User: The target is molybdopterin converting factor subunit 1, from Pseudomonadota.

Its sequence: MVKLMYFAQLAETLDCTSEQVTLPVSVGNVSQLVDWLGRREDACWKALAGDKVAVMVNRQPSGPETAIKDGDEIAFIPERLK

The starting minibinder, 94 residues long: SNSSSFDFKAAEKELDKVEKDDEKFLDVVAQIQRAVARSKEESKDARKAAKKAAKILTKKIKKLKKEGKEKSEKYQNFKNSLSFLKKSKYLKNQ

Co-folded model of the target and the binder:
């Protein structure tokens, strides 16, 4: 399981501050995680895609290919408020 | 170290200006969170900004707790933000 946290206005947009999830085997990196979350029925989850949200893995900057494993803590932090 | 570096001193001052506007306050906190995570070297200004953000977050959390709003989205947002900052290299020894 991994812990997902949504900061600042993302929490309000998604109506979710944090959650714990069991990732499917097809989700092994940041890019795949964002895509998987964006497949949720509510279109608000597509806000996590693109370059306006910084993704941190265990409080470290990450890239699209950064690996994710059980016990990881993933933080979604918007780059700026419009 | 101009446009590519984050101005922690300016962010610290902005925290005081926006303290009563939770949306703007959380945006400034998010800027500090990103910059702290990306920082490779210790910075006096980064430490001060992170410390002030954590102090204000603590006050907001206590206020909401006294109001019985511990289950609110806003309370949890503040709690998550504080936890992130307190585990940073600047505040871990606080």

Where does the binder sit?

Expert: Its second and fourth helices lie against the target's strands and neighbouring loops, on a hydrophobic patch bordered by charged residues. All structures and outcomes here are computed predictions, and none is an experimental measurement.

User: What does N77->W + K87->Y do? Binder N77 hydrogen-bonds to the backbone of target A8, and K87 lies against the like-charged target R59.

Expert: The calculation strongly disfavors it, so the start remains the working design. No reliable binding arrangement emerges. Trading a hydrogen-bonding amide for a bulky ring may hurt, but the two substitutions cannot be judged separately.

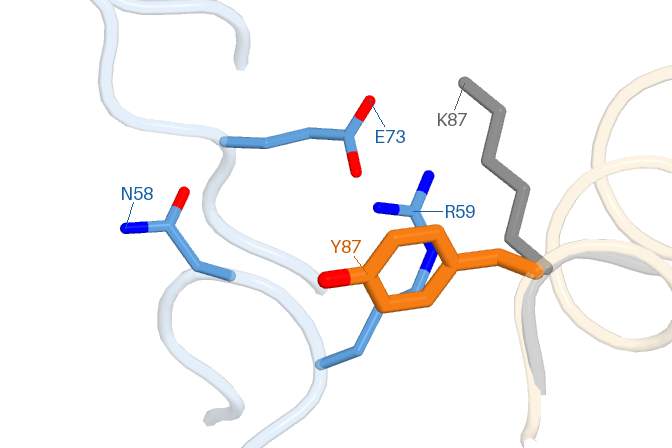
K87->Y, laid onto the earlier design's pose near target N58, R59 and E73, with the old side chain gray, the new one orange and target residues blue. Throughout, dashed lines are the polar contacts of just the one model drawn; the text follows the consensus of the predictions, so the two can differ.

User: And E23->Y? This helix 2 glutamate has no consistent contact with the target.

Expert: That design is a far poorer predicted binder, and its placement becomes uncertain. With no steady interaction to lose, the contacts do not explain the drop.

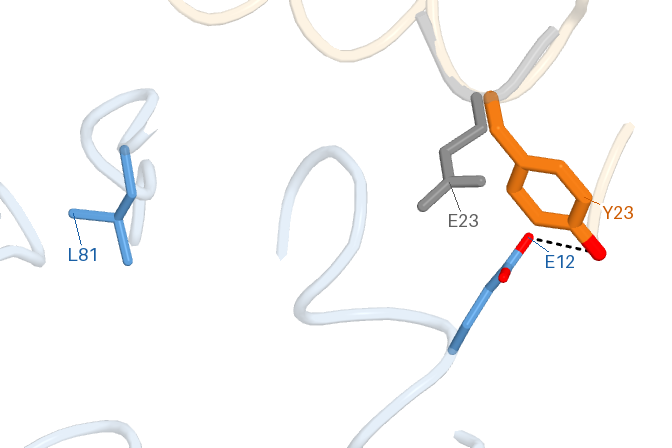
E23->Y, shown with target E12 and L81.

User: Binder F84, in helix 4, rests against target F7, R59, A75 and I77. What about F84->P?

Expert: It is predicted to destabilize the complex severely, leaving no dependable docking position. Proline probably does double damage, removing a broad hydrophobic surface and disturbing the helix, since it has no backbone amide hydrogen to donate.

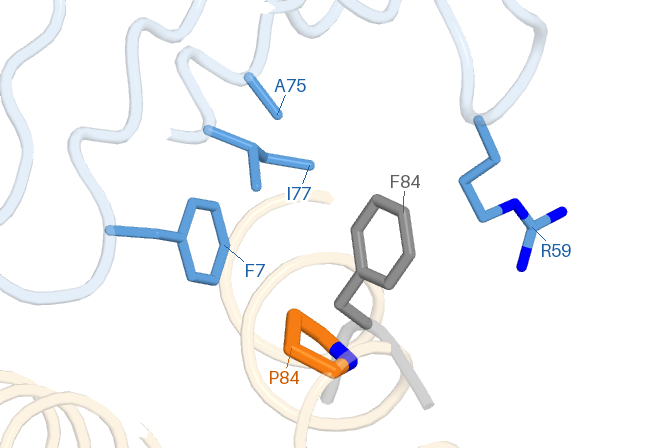
F84->P beside target F7, R59, A75 and I77.

User: How does D27->V fare? The aspartate, in helix 2, only grazes target R80.

Expert: It is heavily disfavored by the calculation, and the binder cannot be placed with confidence. Valine removes a charge and suits helices rather poorly, but such a faint contact leaves the cause unclear.

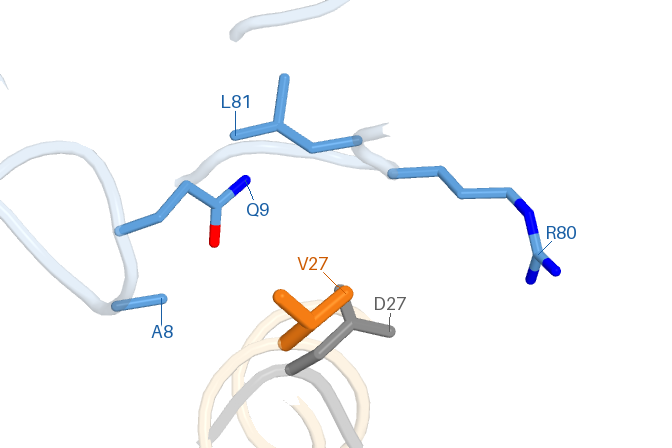
D27->V with target A8, Q9, R80 and L81.

User: What about E73->N, where the binder's helix 4 glutamate leans on target T17?

Expert: This is a much better predicted binder and becomes the working design. N73 keeps the T17 contact and hydrogen-bonds to target D15. A shorter, neutral side chain probably sits more comfortably near that aspartate than another negative charge does.

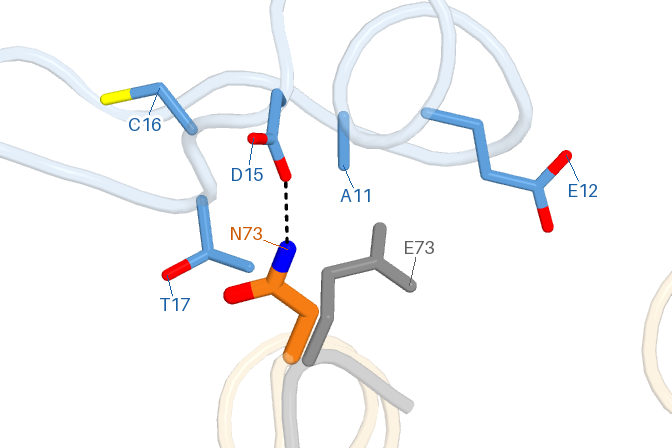
Binder E73->N near target D15, C16 and T17.

User: With N73 in place, what does A37->I do? The helix 2 alanine touches target M56.

Expert: The calculation disfavors it, so A37 stays. Isoleucine reaches target M56, Q60 and P61, and binder F84 picks up target M5. However, binder Q33 leaves target F7, and binder K87 loses a salt bridge to the target's E73. The extra bulk may shift the binder.

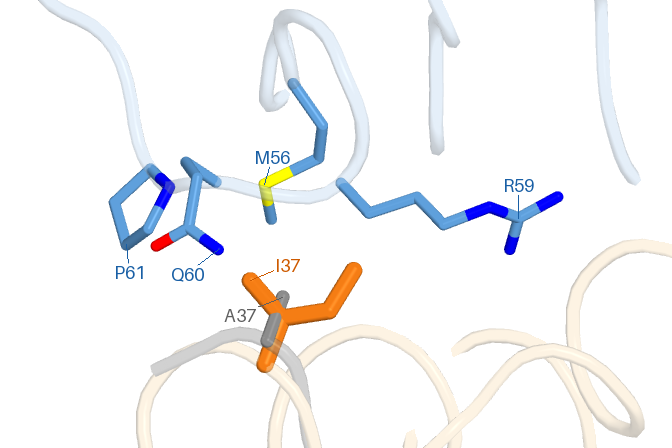
A37->I next to target M56, Q60 and P61.

User: And K87->N? Besides forming that salt bridge, the helix 4 lysine sits against target R59.

Expert: Predicted binding is about the same, and the working design keeps K87. Asparagine still contacts R59 and adds a hydrogen bond to it through the binder backbone. Relief from charge repulsion may offset the missing salt bridge.

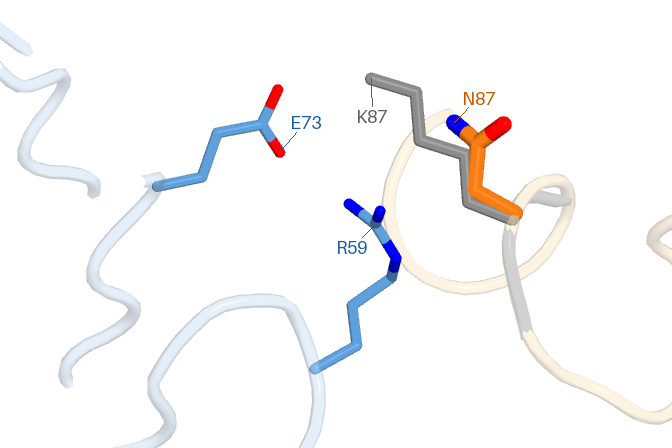
K87->N with target R59 and E73.

User: Binder N73 contacts target D15 and T17. What happens with N73->F?

Expert: The substitution is predicted to destabilize the complex greatly. The ring spreads over target A11, E12, D15, C16 and T17, but the hydrogen bond is gone and binder N80 loses target F7. A large nonpolar group seems ill suited to this acidic edge, however much it touches.

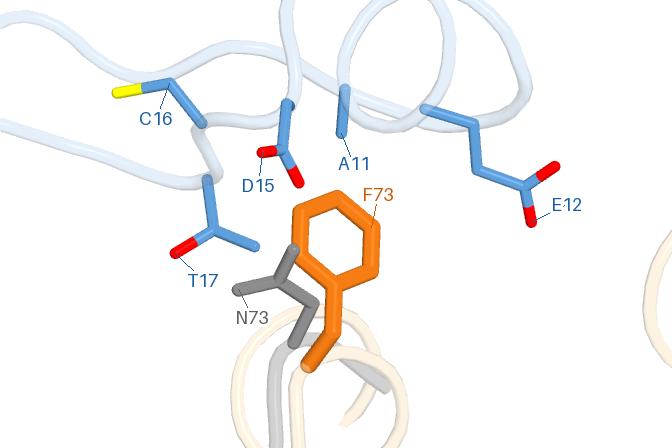
N73->F among target A11, E12, D15, C16 and T17.

User: What of A30->F? This helix 2 alanine just brushes target A8 and I77.

Expert: It gives a far poorer predicted binder, with no well-defined position on the target. The likely problem is space, as a ring may not fit where the helix passes so near the target.

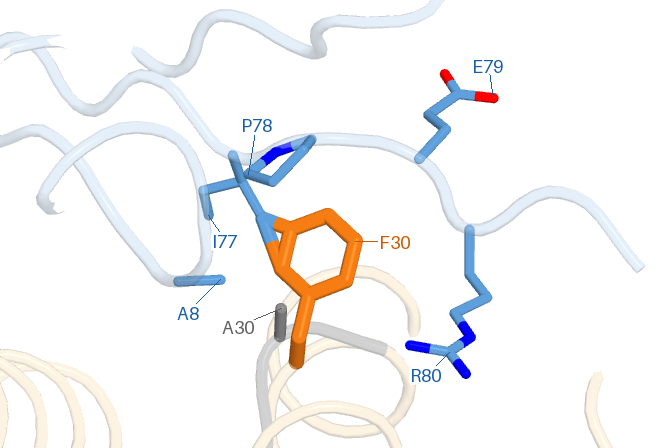
A30->F with target A8, I77 and P78.

User: Consider Q31->D + R34->A, both in helix 2. Q31 lies along target R80 and hydrogen-bonds to it. R34 covers target A54, M56, I77, P78 and E79, with a hydrogen bond to the P78 backbone and a salt bridge to E79.

Expert: The pair is favored by the calculation, and both substitutions enter the working design. D31 forms a salt bridge with R80 and a hydrogen bond to its backbone, while A34 hardly reaches M56, I77 and E79. The gain could come from the new charge pair, from taking arginine off a largely hydrophobic patch, or from both.

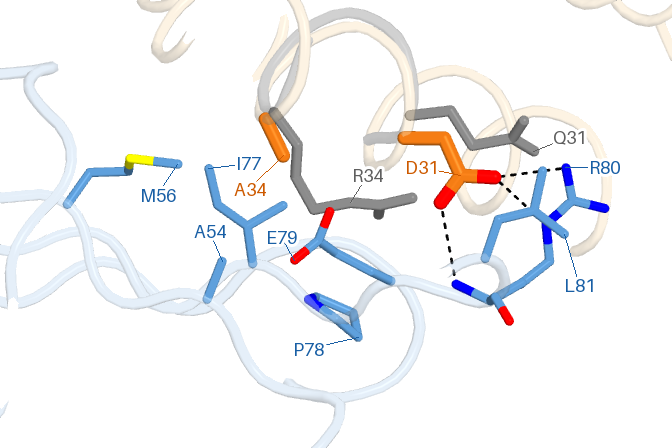
Q31->D + R34->A with target M56, I77, E79 and R80.

User: How about L26->Y + V28->A in the same helix? L26 rests on target A8, and V28 skims target R80.

Expert: This design is a much poorer predicted binder. Y26 contacts target F7 and A8 and hydrogen-bonds to the A8 backbone, while A28 makes no lasting contact. Binder R38 gains target M56, but binder N77 loses its bond to A8 and binder S81 leaves F7. Tyrosine may be displacing helix 4, though its effect is not isolated.

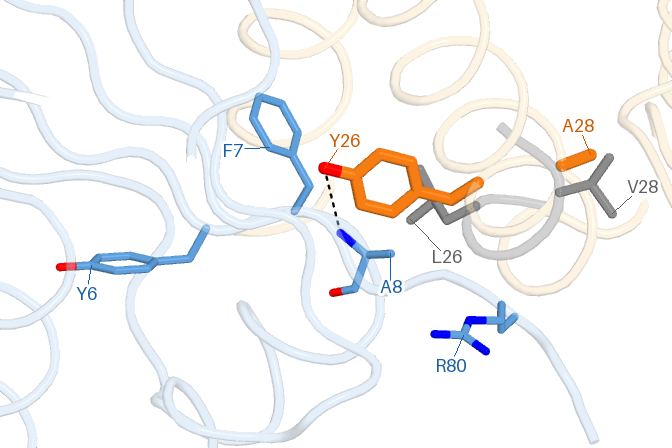
L26->Y + V28->A near target Y6, F7, A8 and R80.

User: Binder A34 is only marginally in touch with target M56, I77 and E79. What does A34->I do?

Expert: It is predicted to stabilize the complex and is carried forward. I34 settles against all three and target A54, and binder F84 also gains M56. Isoleucine appears to fill hydrophobic space that alanine leaves open, without bringing a charge into it.

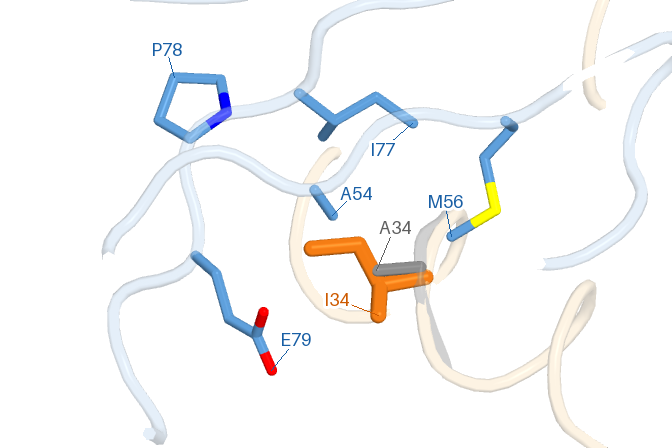
A34->I beside target A54, M56, I77 and E79.

User: And R38->N + F84->N? R38, in helix 2, touches target P61 and forms a salt bridge with target E79. F84 now meets target F7, M56, R59, A75 and I77.

Expert: The calculation disfavors this by a wide margin. N38 loses the salt bridge and scarcely reaches P61, N84 retains only F7, and binder S81 slips off F7. Losing the aromatic ring is a plausible cause, consistent with the proline design, but the lost charge pair may matter too.

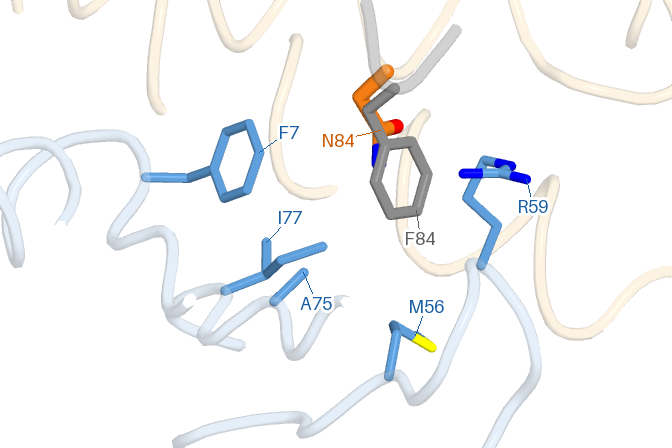
F84->N with target F7, M56, R59, A75 and I77.

User: Binder D27 now lies against target R80. What about D27->T?

Expert: Predicted stability is essentially unchanged, and D27 stays. Threonine keeps the R80 contact, so a negative charge seems unnecessary here. Similarly shaped valine fares far worse, which might reflect a need for polarity, though that comparison involves a different working design.

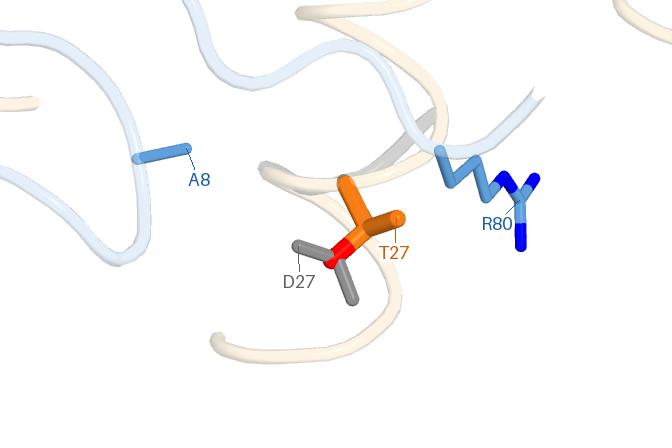
D27->T near target A8 and R80.

User: What does E23->Q do, with the glutamate now faintly touching target Q9?

Expert: It is neither favored nor disfavored by the calculation, so E23 remains. Glutamine only brushes target A8 and Q9. This peripheral position apparently accepts a neutral residue of similar size, in contrast to the bulky tyrosine earlier.

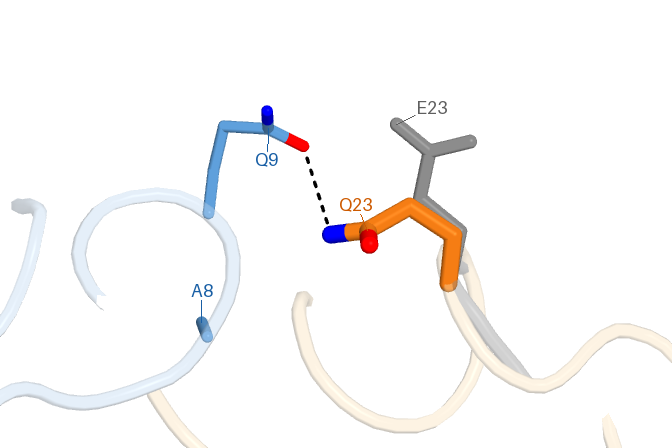
E23->Q with target A8 and Q9.

User: How does L26->W + I34->R compare? L26 contacts target A8, and I34 covers target A54, M56, I77 and E79.

Expert: It is a poorer predicted binder. W26 stays on A8, and R34 covers the isoleucine's partners while restoring the hydrogen bond to the target P78 backbone and the E79 salt bridge. Binder N77 gains target A11, but binder Q33 and S81 lose target F7, and binder R38 loses target P61. Either larger side chain could be unsettling its neighbours.

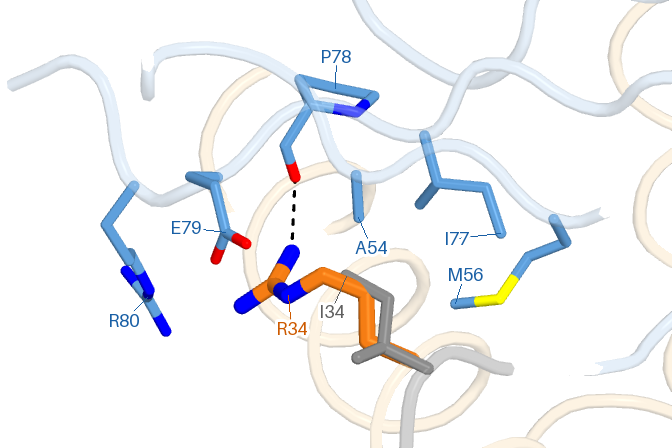
I34->R among target A54, M56, I77, P78 and E79.

User: What about N73->G? The asparagine still hydrogen-bonds to target D15 and leans on T17.

Expert: The two designs are about level in predicted binding, and N73 is retained. Glycine has no bond to D15 and only grazes T17. This suggests that the earlier gain owes more to removing glutamate than to making a hydrogen bond.

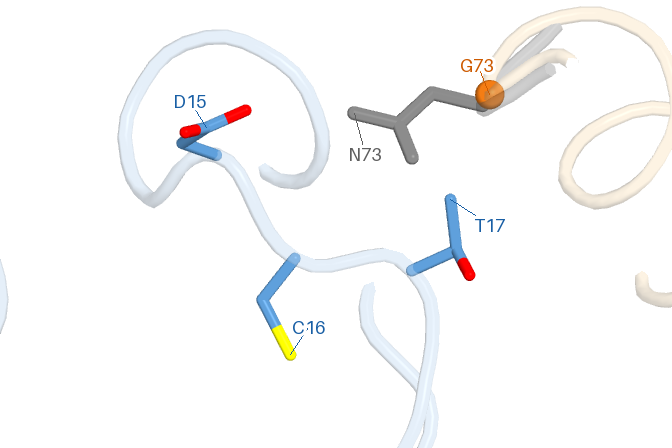
N73->G beside target D15, C16 and T17.

User: Binder D31 has a salt bridge to target R80 and touches target L81. What happens with D31->T?

Expert: The substitution is predicted to destabilize the complex. Threonine makes only glancing contact with R80, and binder D27 loses its contact there too. The aspartate's charge probably helps hold this target loop against helix 2.

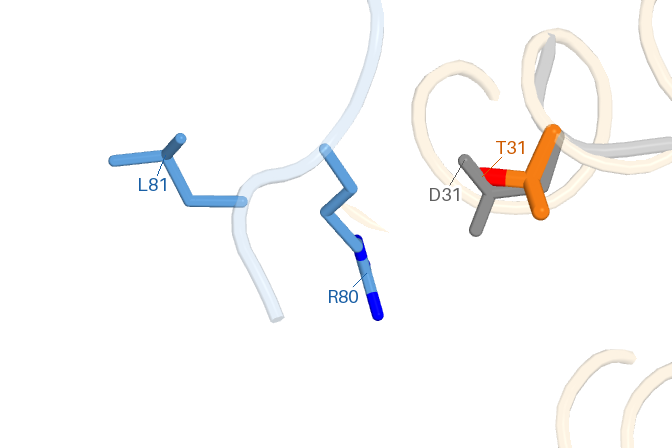
D31->T with target R80 and L81.

User: And A30->G, where alanine lightly touches target A8, I77 and P78?

Expert: The calculation shows no real preference, so A30 stays. Glycine just reaches I77, and binder Q33 gains contact with that residue. Taken with the phenylalanine design, this suggests that being small matters more than the methyl group itself.

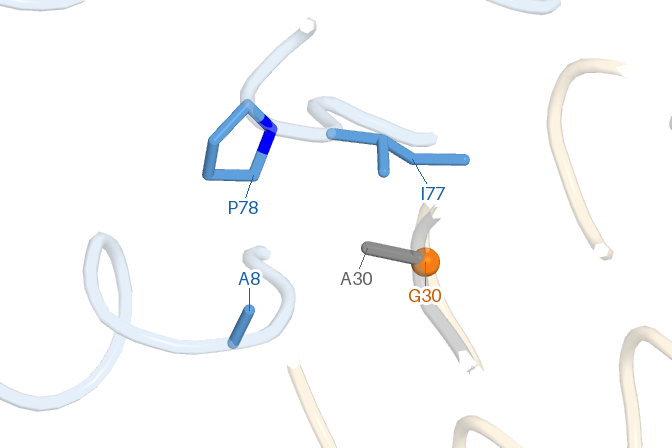
A30->G near target A8, I77 and P78.

User: Which design comes out best overall?

Expert: The one carrying Q31->D + R34->I + E73->N relative to the start. It is a far better predicted binder than the starting design, and its interface is modelled with confidence.

Its sequence: SNSSSFDFKAAEKELDKVEKDDEKFLDVVADIQIAVARSKEESKDARKAAKKAAKILTKKIKKLKKEGKEKSNKYQNFKNSLSFLKKSKYLKNQ

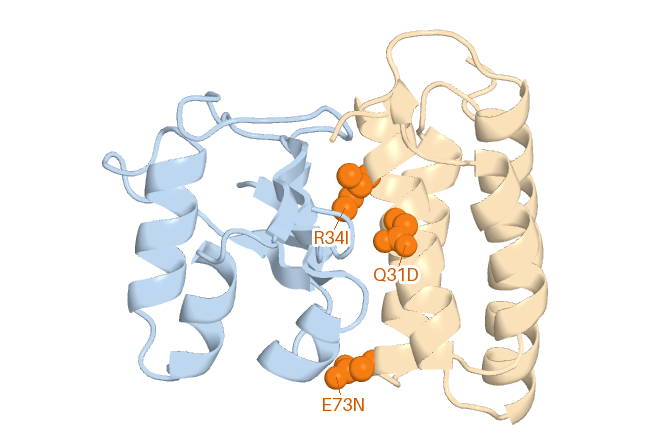
The whole final complex, with the target pale blue, the binder pale orange and the side chains that differ from the start as orange spheres.

User: What does this target want from a binder?

Expert: The predictions favor a hydrophobic centre, with binder F84 over target F7, M56, A75 and I77, and binder I34 over target A54, M56 and I77. At the rim, they favor aspartate at binder position 31, facing target R80, and a small neutral residue at binder position 73, near target D15. The best design also keeps binder L26 and N77 on target A8 and binder R38 paired with target E79, though these change only in combined substitutions, so their individual worth is uncertain.

The predictions disfavor added bulk at binder positions 30 and 37, glutamate or phenylalanine at 73, and proline at 84. Positions 23, 27 and 87 accept the neutral polar replacements tried, whereas tyrosine at 23 and valine at 27 fare badly. Larger side chains that gain contacts of their own while drawing other binder residues off target F7 repeatedly accompany poorer predicted binding.